# A three-helix minibinder against an Arm DNA-binding domain protein

The starting design is a 94-residue minibinder aimed at an Arm DNA-binding domain-containing protein from Prevotella pallens. Every structure here is a computer model, and the effect of each swap is inferred from prediction rather than measured.

Target sequence: MNIKRNIIFTLESRKKDGVLIVENVPIRMRVNFASKRIEFTTGYRIDAAKWDADKQRVKNGCSNKLKQPASEINASLLGYYTEVQEIFKKFEVEEIMPTPEQIKEAFNALHKPIEEVKPRKSTPNVFYKAFDEFVRDCRRHQSKCHE

Starting design: NSKEEAKKEAFNFRMQARSLFEEFLEKADENEDDKDEIEEILDDFEDEMYDELEKFIKDMEKVNSDSAYKEALIETELKMYRMMEEHVFNFLEQ

Here is the predicted structure of the unmutated complex.
């Protein structure tokens, strides 16, 4: 099986008061396949003037507000691209046409090893349990959620 | 080194918190009637966390001990988590 896909990196188009935001702009990864589109945040931001849209990379010698250099950002983008390609290859070998949610789940699993996350004072499951309990309490009361 | 590891963990924690809140919003918006509003809420939350991460990075430049890195990391993660709770509360109240 061969699953046609297109993986691209773009800056998120944002406007504030009708003016396009060009500083500290989020970098998005878009995955198109089977007439479907998935968007992922990369977590990285860059000024538009420092982004090479044709090459889909941060320009050499540039850095962002977190002092992350172009080499670090671009290496991470290449890593994401490679991970998504490997996910599709696994589905191709199994001869399964994936859903967008299967691709999202597989990609997120690579970046969130819950059992191996180093929580502050708790296991990884406690962080997610605390959030689930908070949401449940908010829904039950509607007005007595944590401030 | 442990400073760089703390920076990486704070960056990754922000990503995890965003993902968790996005999942909440997708489940809470059963009709998918206001996709633009959901995107704006996510953008605001991510912007707030990014500001806290930038502050954390600055503070990390001023210290040089493993205990200081850990304390700053825990404080930053708690602030981001409380931001997420506030956004959940506000969303459910409307």
């Amino acid at each position: 099986m061969n699953i046609k896909r297109n993986i691209i990196f773009t800056l998120e188009s944002r406007k504030k008061d009708g003016v396009l935001i060009v500083e500290n702009v989020p970098i998005r990864m878009r995955v198109n396949f089977a007439s479907k589109r998935i968007e992922f945040t990369t977590g990285y931001r860059i000024d538009a003037a420092k982004w090479d849209a044709d090459k889909q990379r941060v320009k050499n010698g540039c850095s962002n507000k977190l002092k992350q250099p172009a080499s670090e950002i671009n290496a991470s983008l290449l890593g994401y691209y490679t991970e998504v390609q490997e996910i599709f290859k696994k589905f191709e070998v199994e001869e399964i046409m994936p859903t967008p949610e299967q691709i999202k789940e597989a990609f997120n699993a690579l970046h969130k090893p819950i059992e191996e996350v180093k929580p502050r004072k708790s296991t990884p499951n406690v962080f997610y349990k605390a959030f689930d309990e908070f949401v449940r309490d908010c829904r039950r009361h509607q007005s007595k959620c944590h401030e | 080194n442990s400073k760089e590891e703390a920076k990486k963990e704070a960056f990754n924690f922000r990503m995890q918190a965003r993902s968790l809140f996005e999942e909440f919003l997708e489940k809470a918006d059963e009709n998918e009637d206001d996709k633009d509003e959901i995107e704006e809420i996510l953008d605001d939350f991510e912007d707030e966390m990014y500001d806290e991460l930038e502050k954390f990075i600055k503070d990390m430049e001023k210290v040089n001990s493993d205990s200081a890195y850990k304390e700053a990391l825990i404080e930053t993660e708690l602030k981001m988590y409380r931001m997420m709770e506030e956004h959940v509360f506000n969303f459910l109240e409307q």

Binder helix 2 lies along the target's strands and loops, with acidic side chains facing target Arg14, Arg28 and Arg45. Helix 3 meets a helical, hydrophobic stretch around target Phe127, Phe131 and Phe134. Helix 1 touches both regions.

## Helix 1 and the target surfaces beside it

Arg18Tyr/Lys70Tyr is a better predicted binder than the start and becomes the running best. Binder Arg18 lies against target Thr41 but close to the like charge of target Arg28. Tyrosine keeps the threonine contact without that repulsion, a plausible source of the gain. Binder Tyr70 only grazes target Lys121, though this mutant cannot separate the two swaps.

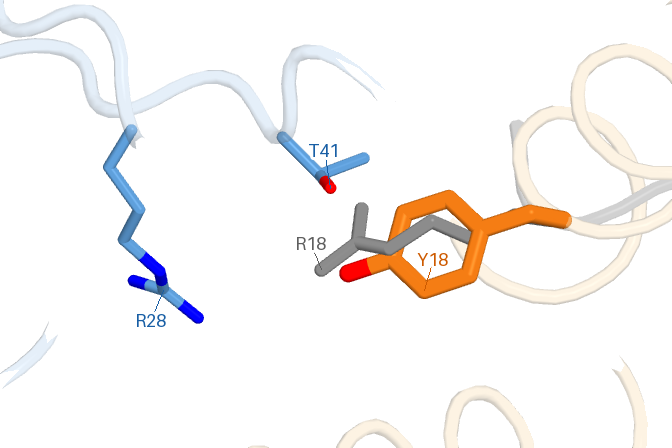
Arg18Tyr beside target Arg28 and Thr41, with the old side chain gray, the new one orange and the target's residues blue. Throughout, dashed lines are the polar contacts of just the one model drawn; some don't hold up in repeat predictions, and the text doesn't count them.

Phe11His/Ala17Gly gives a poorer predicted binder. Binder His11 rests on target Gly43 and Tyr44 just as the phenylalanine does, while Gly17 gives up a faint touch on target Phe127. The more polar ring may suit this spot less well, or glycine may loosen the helix.

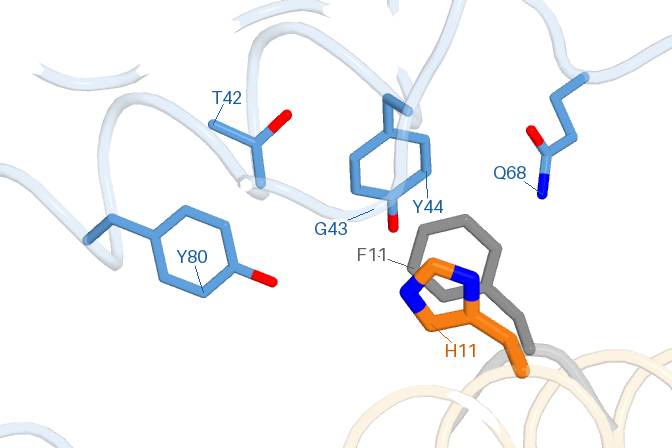
Phe11His with target Gly43, Tyr44 and Gln68.

With Glu9Trp, the design is a far poorer predicted binder and has no reliable placement on the target. Binder Glu9 forms a salt bridge with target Arg120. Tryptophan removes that charge pairing and adds considerable bulk, either of which could be responsible.

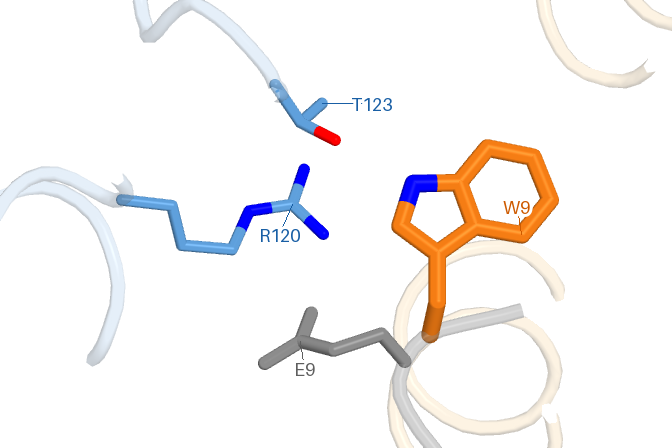
Glu9Trp, overlaid on the earlier pose, near target Arg120 and Thr123.

Phe24Trp/Ala28Pro is also a much poorer predicted binder, with an uncertain binding mode. In the running best, binder Phe24 sits against target Val135 and Ala28 brushes target Arg139. The larger ring may not fit, and proline, which lacks a backbone amide hydrogen, may distort helix 1.

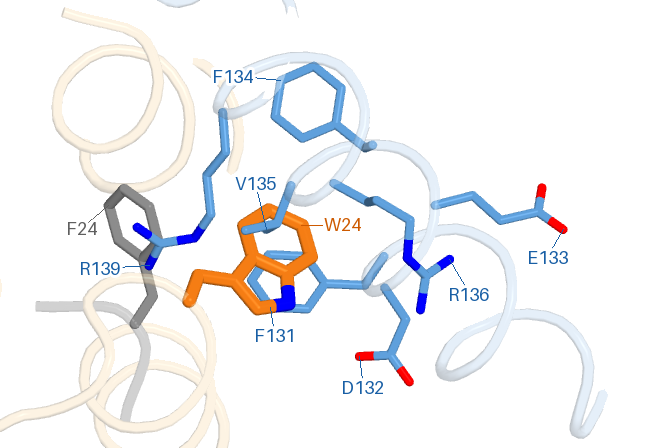
Phe24Trp, overlaid on the earlier pose, among target Phe131, Val135 and Arg139.

Leu20Met/Glu77Lys makes a far poorer predicted binder that cannot be docked with confidence. Binder Leu20 nestles among target Phe127, Tyr128 and Phe131, and Glu77 pairs with target Arg120. Methionine stays hydrophobic, whereas lysine would turn attraction into repulsion. That makes the charge reversal the likelier culprit, although it is not tested alone.

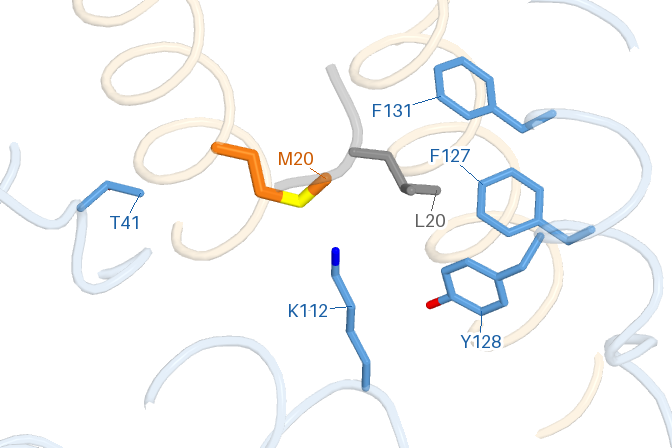
Leu20Met, overlaid on the earlier pose, with target Phe127, Tyr128 and Phe131.

## The end of helix 3 and the face of helix 2

Glu93Lys is an equally good predicted binder and is not carried forward. Neither side chain, at the tip of binder helix 3, holds a steady contact with the target, which probably explains why reversing the charge matters so little.

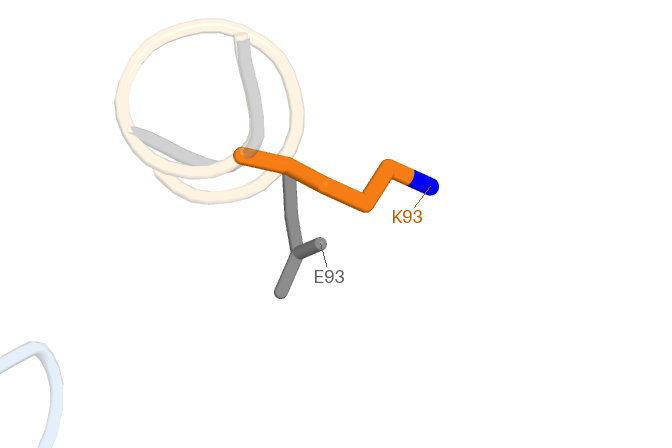
Glu93Lys, with the old binder overlaid on the new pose and no target residue near enough to draw.

Glu39Lys yields a better predicted binder and takes over as the running best. In the preceding design, binder Glu39 has no stable partner. Lysine forms salt bridges with target Glu12 and target Glu39, which apparently outweigh its closeness to target Arg28. Binder Glu46 also shifts from target Arg45 to target Arg28 and Thr41. This arginine-rich surface thus has an acidic corner that a positive side chain can use.

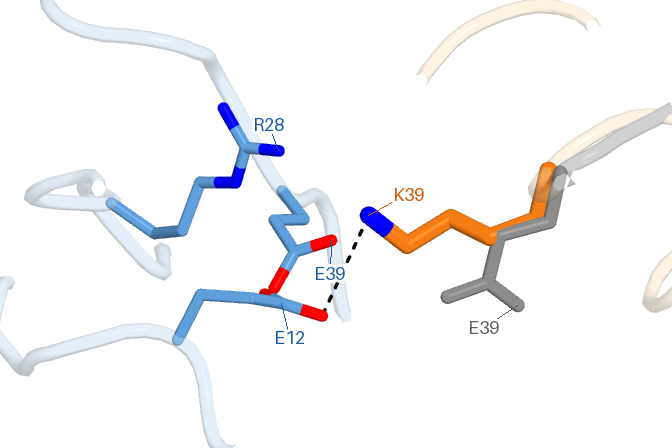
Glu39Lys with the target's Glu12, Arg28 and Glu39.

Ser19His/Tyr50His is a poorer predicted binder, so the Lys39 design stands. Binder His19 gains a hydrogen bond to target Asn108, which serine hardly reaches. His50 still lies against target Arg45 and Leu66, but loses the tyrosine's packing and hydrogen bond with target Asn24. Binder Glu54 picks up a bond to that asparagine while losing its salt bridge to target Lys65. The shorter ring may fill the site less well.

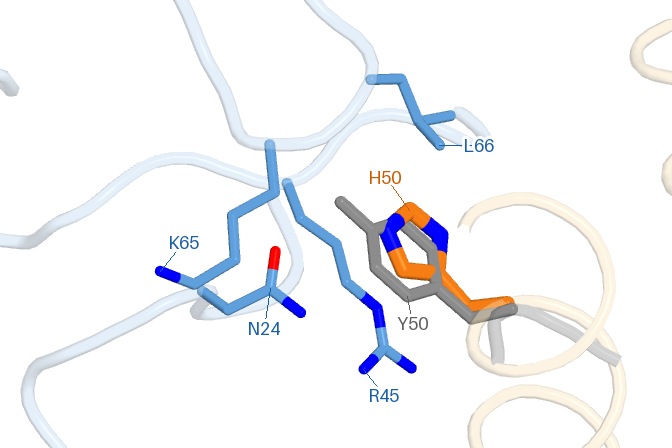
Tyr50His among target Asn24, Arg45, Lys65 and Leu66.

Tyr50Leu on its own is a far poorer predicted binder, with no dependable pose. Leucine offers neither a flat ring to lay against target Arg45 and Leu66 nor a polar tip for target Asn24. Together with the histidine mutant, this suggests that the site favors a long aromatic side chain and that hydrophobicity alone is insufficient.

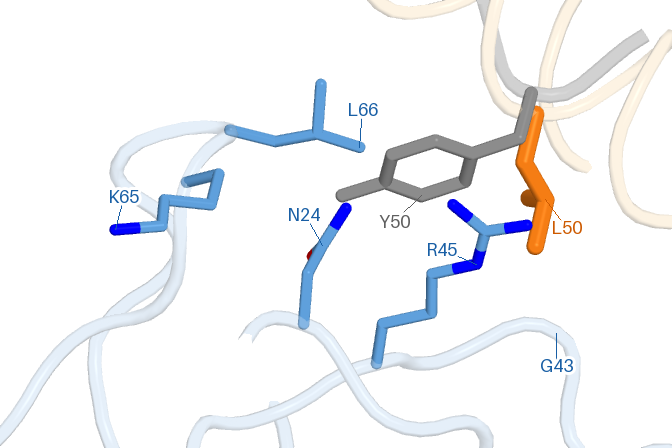
Tyr50Leu with target Asn24, Arg45 and Leu66.

## The target's helical region and nearby loop

Leu20Lys/Tyr70Lys comes out level with the running best as a predicted binder and is set aside. Binder Lys20 loses the leucine's contact with target Tyr128, but still lies along target Phe131 and reaches target Asp132 for a salt bridge. Its hydrocarbon stem may stand in for leucine while its charged tip compensates for lost packing. Restoring binder Lys70 removes a contact with target Lys121.

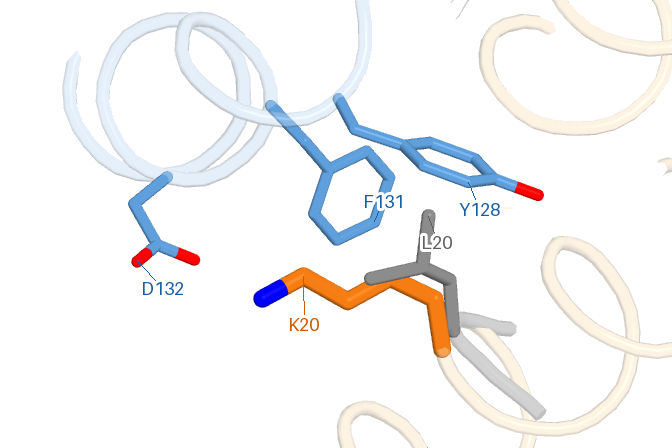
Leu20Lys beside target Tyr128, Phe131 and Asp132.

Glu77Tyr produces a far poorer predicted binder whose position on the target is unresolved. In the current running best, binder Glu77 only skims target Ser122, too little to explain the drop. Both mutants that replace this glutamate fare badly, however, so its charge, earlier paired with target Arg120, may matter.

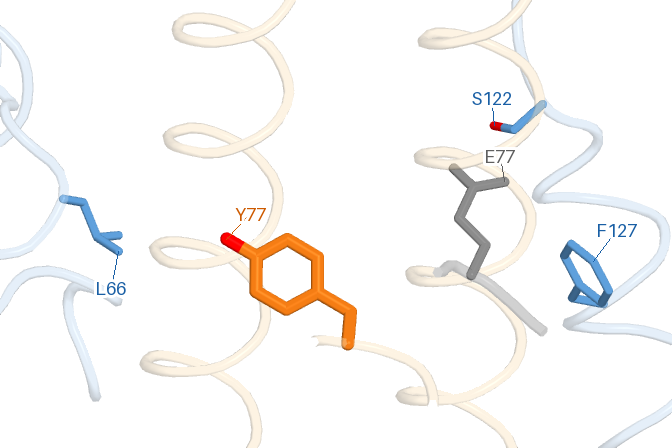
Glu77Tyr, overlaid on the earlier pose, near target Leu66, Ser122 and Phe127.

Ala28Val is likewise a much poorer predicted binder, again without a trustworthy pose. The binder alanine's slight contact with target Arg139 does not account for this. Valine branches next to the backbone and is less comfortable in helices, so a need for a small, helix-friendly residue would fit both this mutant and the one containing Pro28.

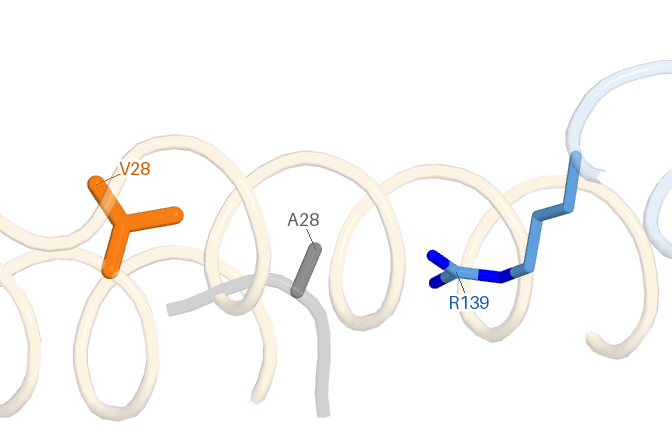
Ala28Val, overlaid on the earlier pose, beside target Arg139.

Tyr70Asp is neither a better nor a poorer predicted binder, and Tyr70 stays. The binder trades packing against target Lys121 for a salt bridge with it. Tolerance of such different side chains suggests that position 70 matters little, and points indirectly to Tyr18 as the more useful half of the first mutant.

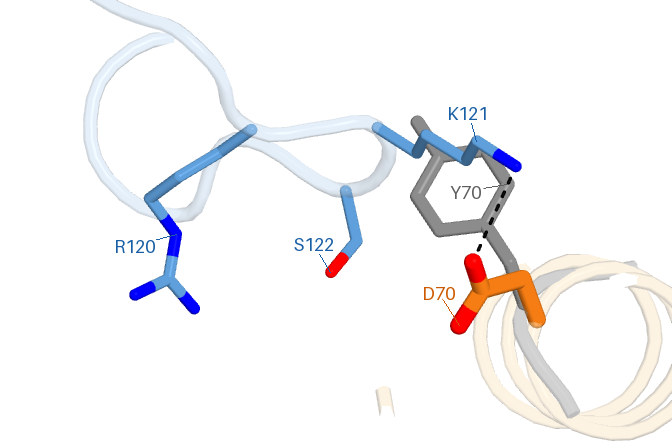
Tyr70Asp with target Arg120, Lys121 and Ser122.

## Around the target's strands

Phe11Tyr/Glu61Tyr is a far poorer predicted binder. Binder Tyr11 loses the phenylalanine's seat on target Gly43 and Tyr44 and only grazes target Gln68. Position 61 has just a glancing contact with target Lys67 before and after. Salt bridges from binder Glu46 to target Arg14 and from binder Glu54 to target Lys65 also disappear. The added hydroxyl may displace the ring at 11, although a contribution from Tyr61 cannot be excluded.

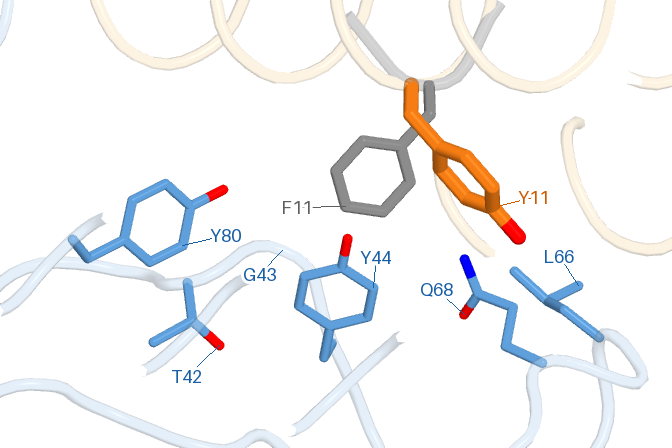
Phe11Tyr among target Gly43, Tyr44, Leu66 and Gln68.

Arg14Gln/Glu46Tyr proves a much poorer predicted binder, and no convincing complex emerges. Binder Arg14 hydrogen-bonds to the backbone of target Gly43, while binder Glu46 bridges target Arg14 and Arg28 and bonds to target Thr41. Glutamine has less reach than arginine and tyrosine cannot make salt bridges, so either swap could break this polar network.

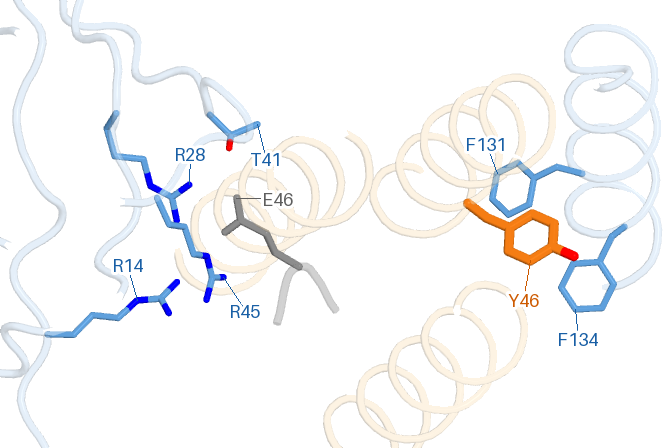
Glu46Tyr, overlaid on the earlier pose, with target Arg14, Arg28, Thr41 and Arg45.

Asp43Asn/Glu46Asp is a better predicted binder, and both swaps enter the running best. Binder Asp43 pairs with target Arg14 and Arg28 but sits near the like charge of target Glu12. Neutral asparagine gives up those salt bridges, stays against the target's Arg14 and hydrogen-bonds to Glu12. The shorter binder Asp46 leaves the glutamate's partners and pairs with target Arg45. Binder Phe11 and Ile57 also regain contact with target Leu66. Relieving repulsion may be worth more here than keeping every salt bridge, but neither swap can take sole credit.

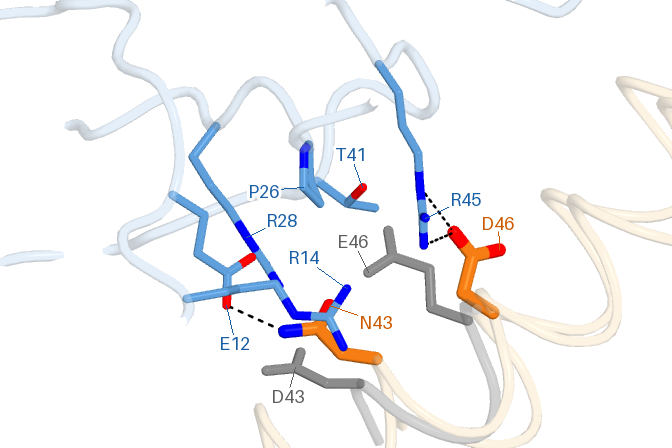
Asp43Asn/Glu46Asp with target Glu12, Arg14, Arg28 and Arg45.

## The rim of the interface

Phe89Tyr is about as good a predicted binder as the running best, which keeps its phenylalanine. The binder ring stays on target Cys145 and loses contact with target Lys144. This edge position seems to have room for a hydroxyl without profiting from it.

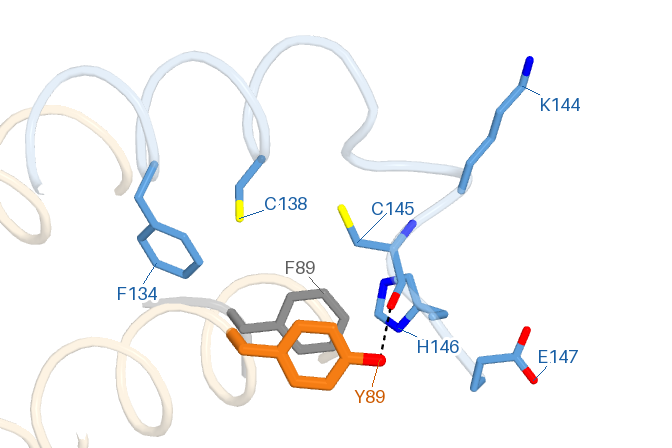
Phe89Tyr near target Phe134, Lys144 and Cys145.

Ala17Val/Glu26Gln is a comparable predicted binder and is not adopted. Binder position 17 has no lasting target contact with either side chain. Binder Gln26 loses the glutamate's salt bridge to target Lys104, suggesting that this pairing contributes little.

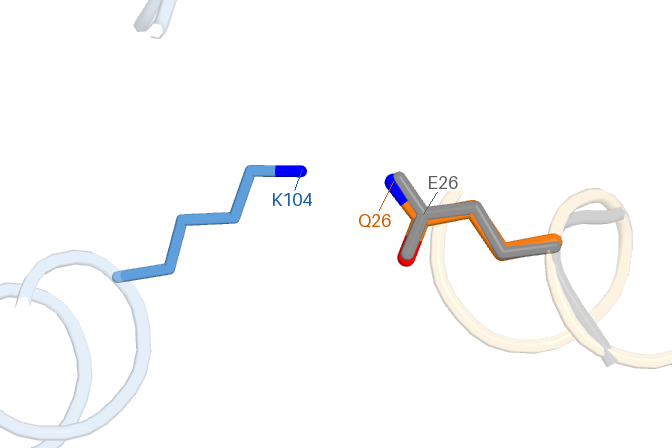
Glu26Gln beside target Lys104.

## What the predictions favor

The best design overall carries Arg18Tyr/Glu39Lys/Asp43Asn/Glu46Asp/Lys70Tyr. It is a far better predicted binder than the start, with a confidently modelled interface.

Final design: NSKEEAKKEAFNFRMQAYSLFEEFLEKADENEDDKDEIKEILNDFDDEMYDELEKFIKDMEKVNSDSAYYEALIETELKMYRMMEEHVFNFLEQ

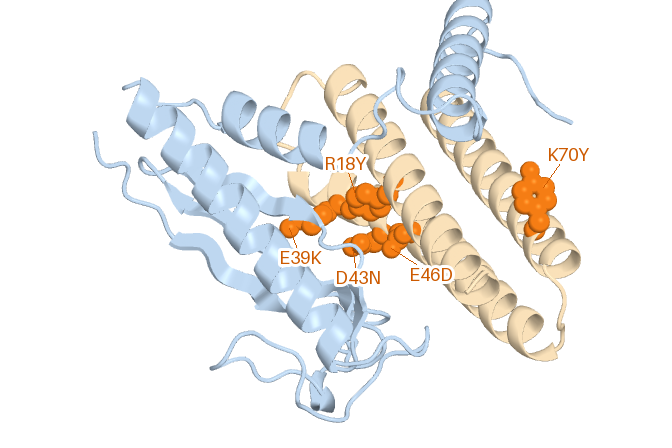
The final complex, with the target pale blue, the binder pale orange and side chains that differ from the start as orange spheres.

Across the target's strands, the predictions favor matching charge site by site. The preferred binder has lysine at 39 for target Glu39, neutral asparagine at 43 beside target Glu12, and aspartates at 46 and 47 facing target Arg45. Uncharged tyrosine at binder position 18 hydrogen-bonds to target Arg28 in the final model. Binder Tyr50 and, less certainly, Phe11 supply the aromatic packing around target Leu66, while binder Arg14 holds the backbone of target Gly43.

Against the target's helical region, the models retain a hydrophobic face of binder Phe13, Leu20, Phe24, Tyr81, Met84, Val88 and Leu92, most of it never varied. Binder positions 70, 89 and 93 tolerate the swaps tried, as do 17, 20 and 26 in particular pairs.

The predictions argue against bulk in place of binder Glu9 or Glu77, a branched residue or proline at 28, and shorter side chains at 50. On evidence from paired swaps, they also discourage more polar rings at 11 and removing the charges at 14 and 46 together.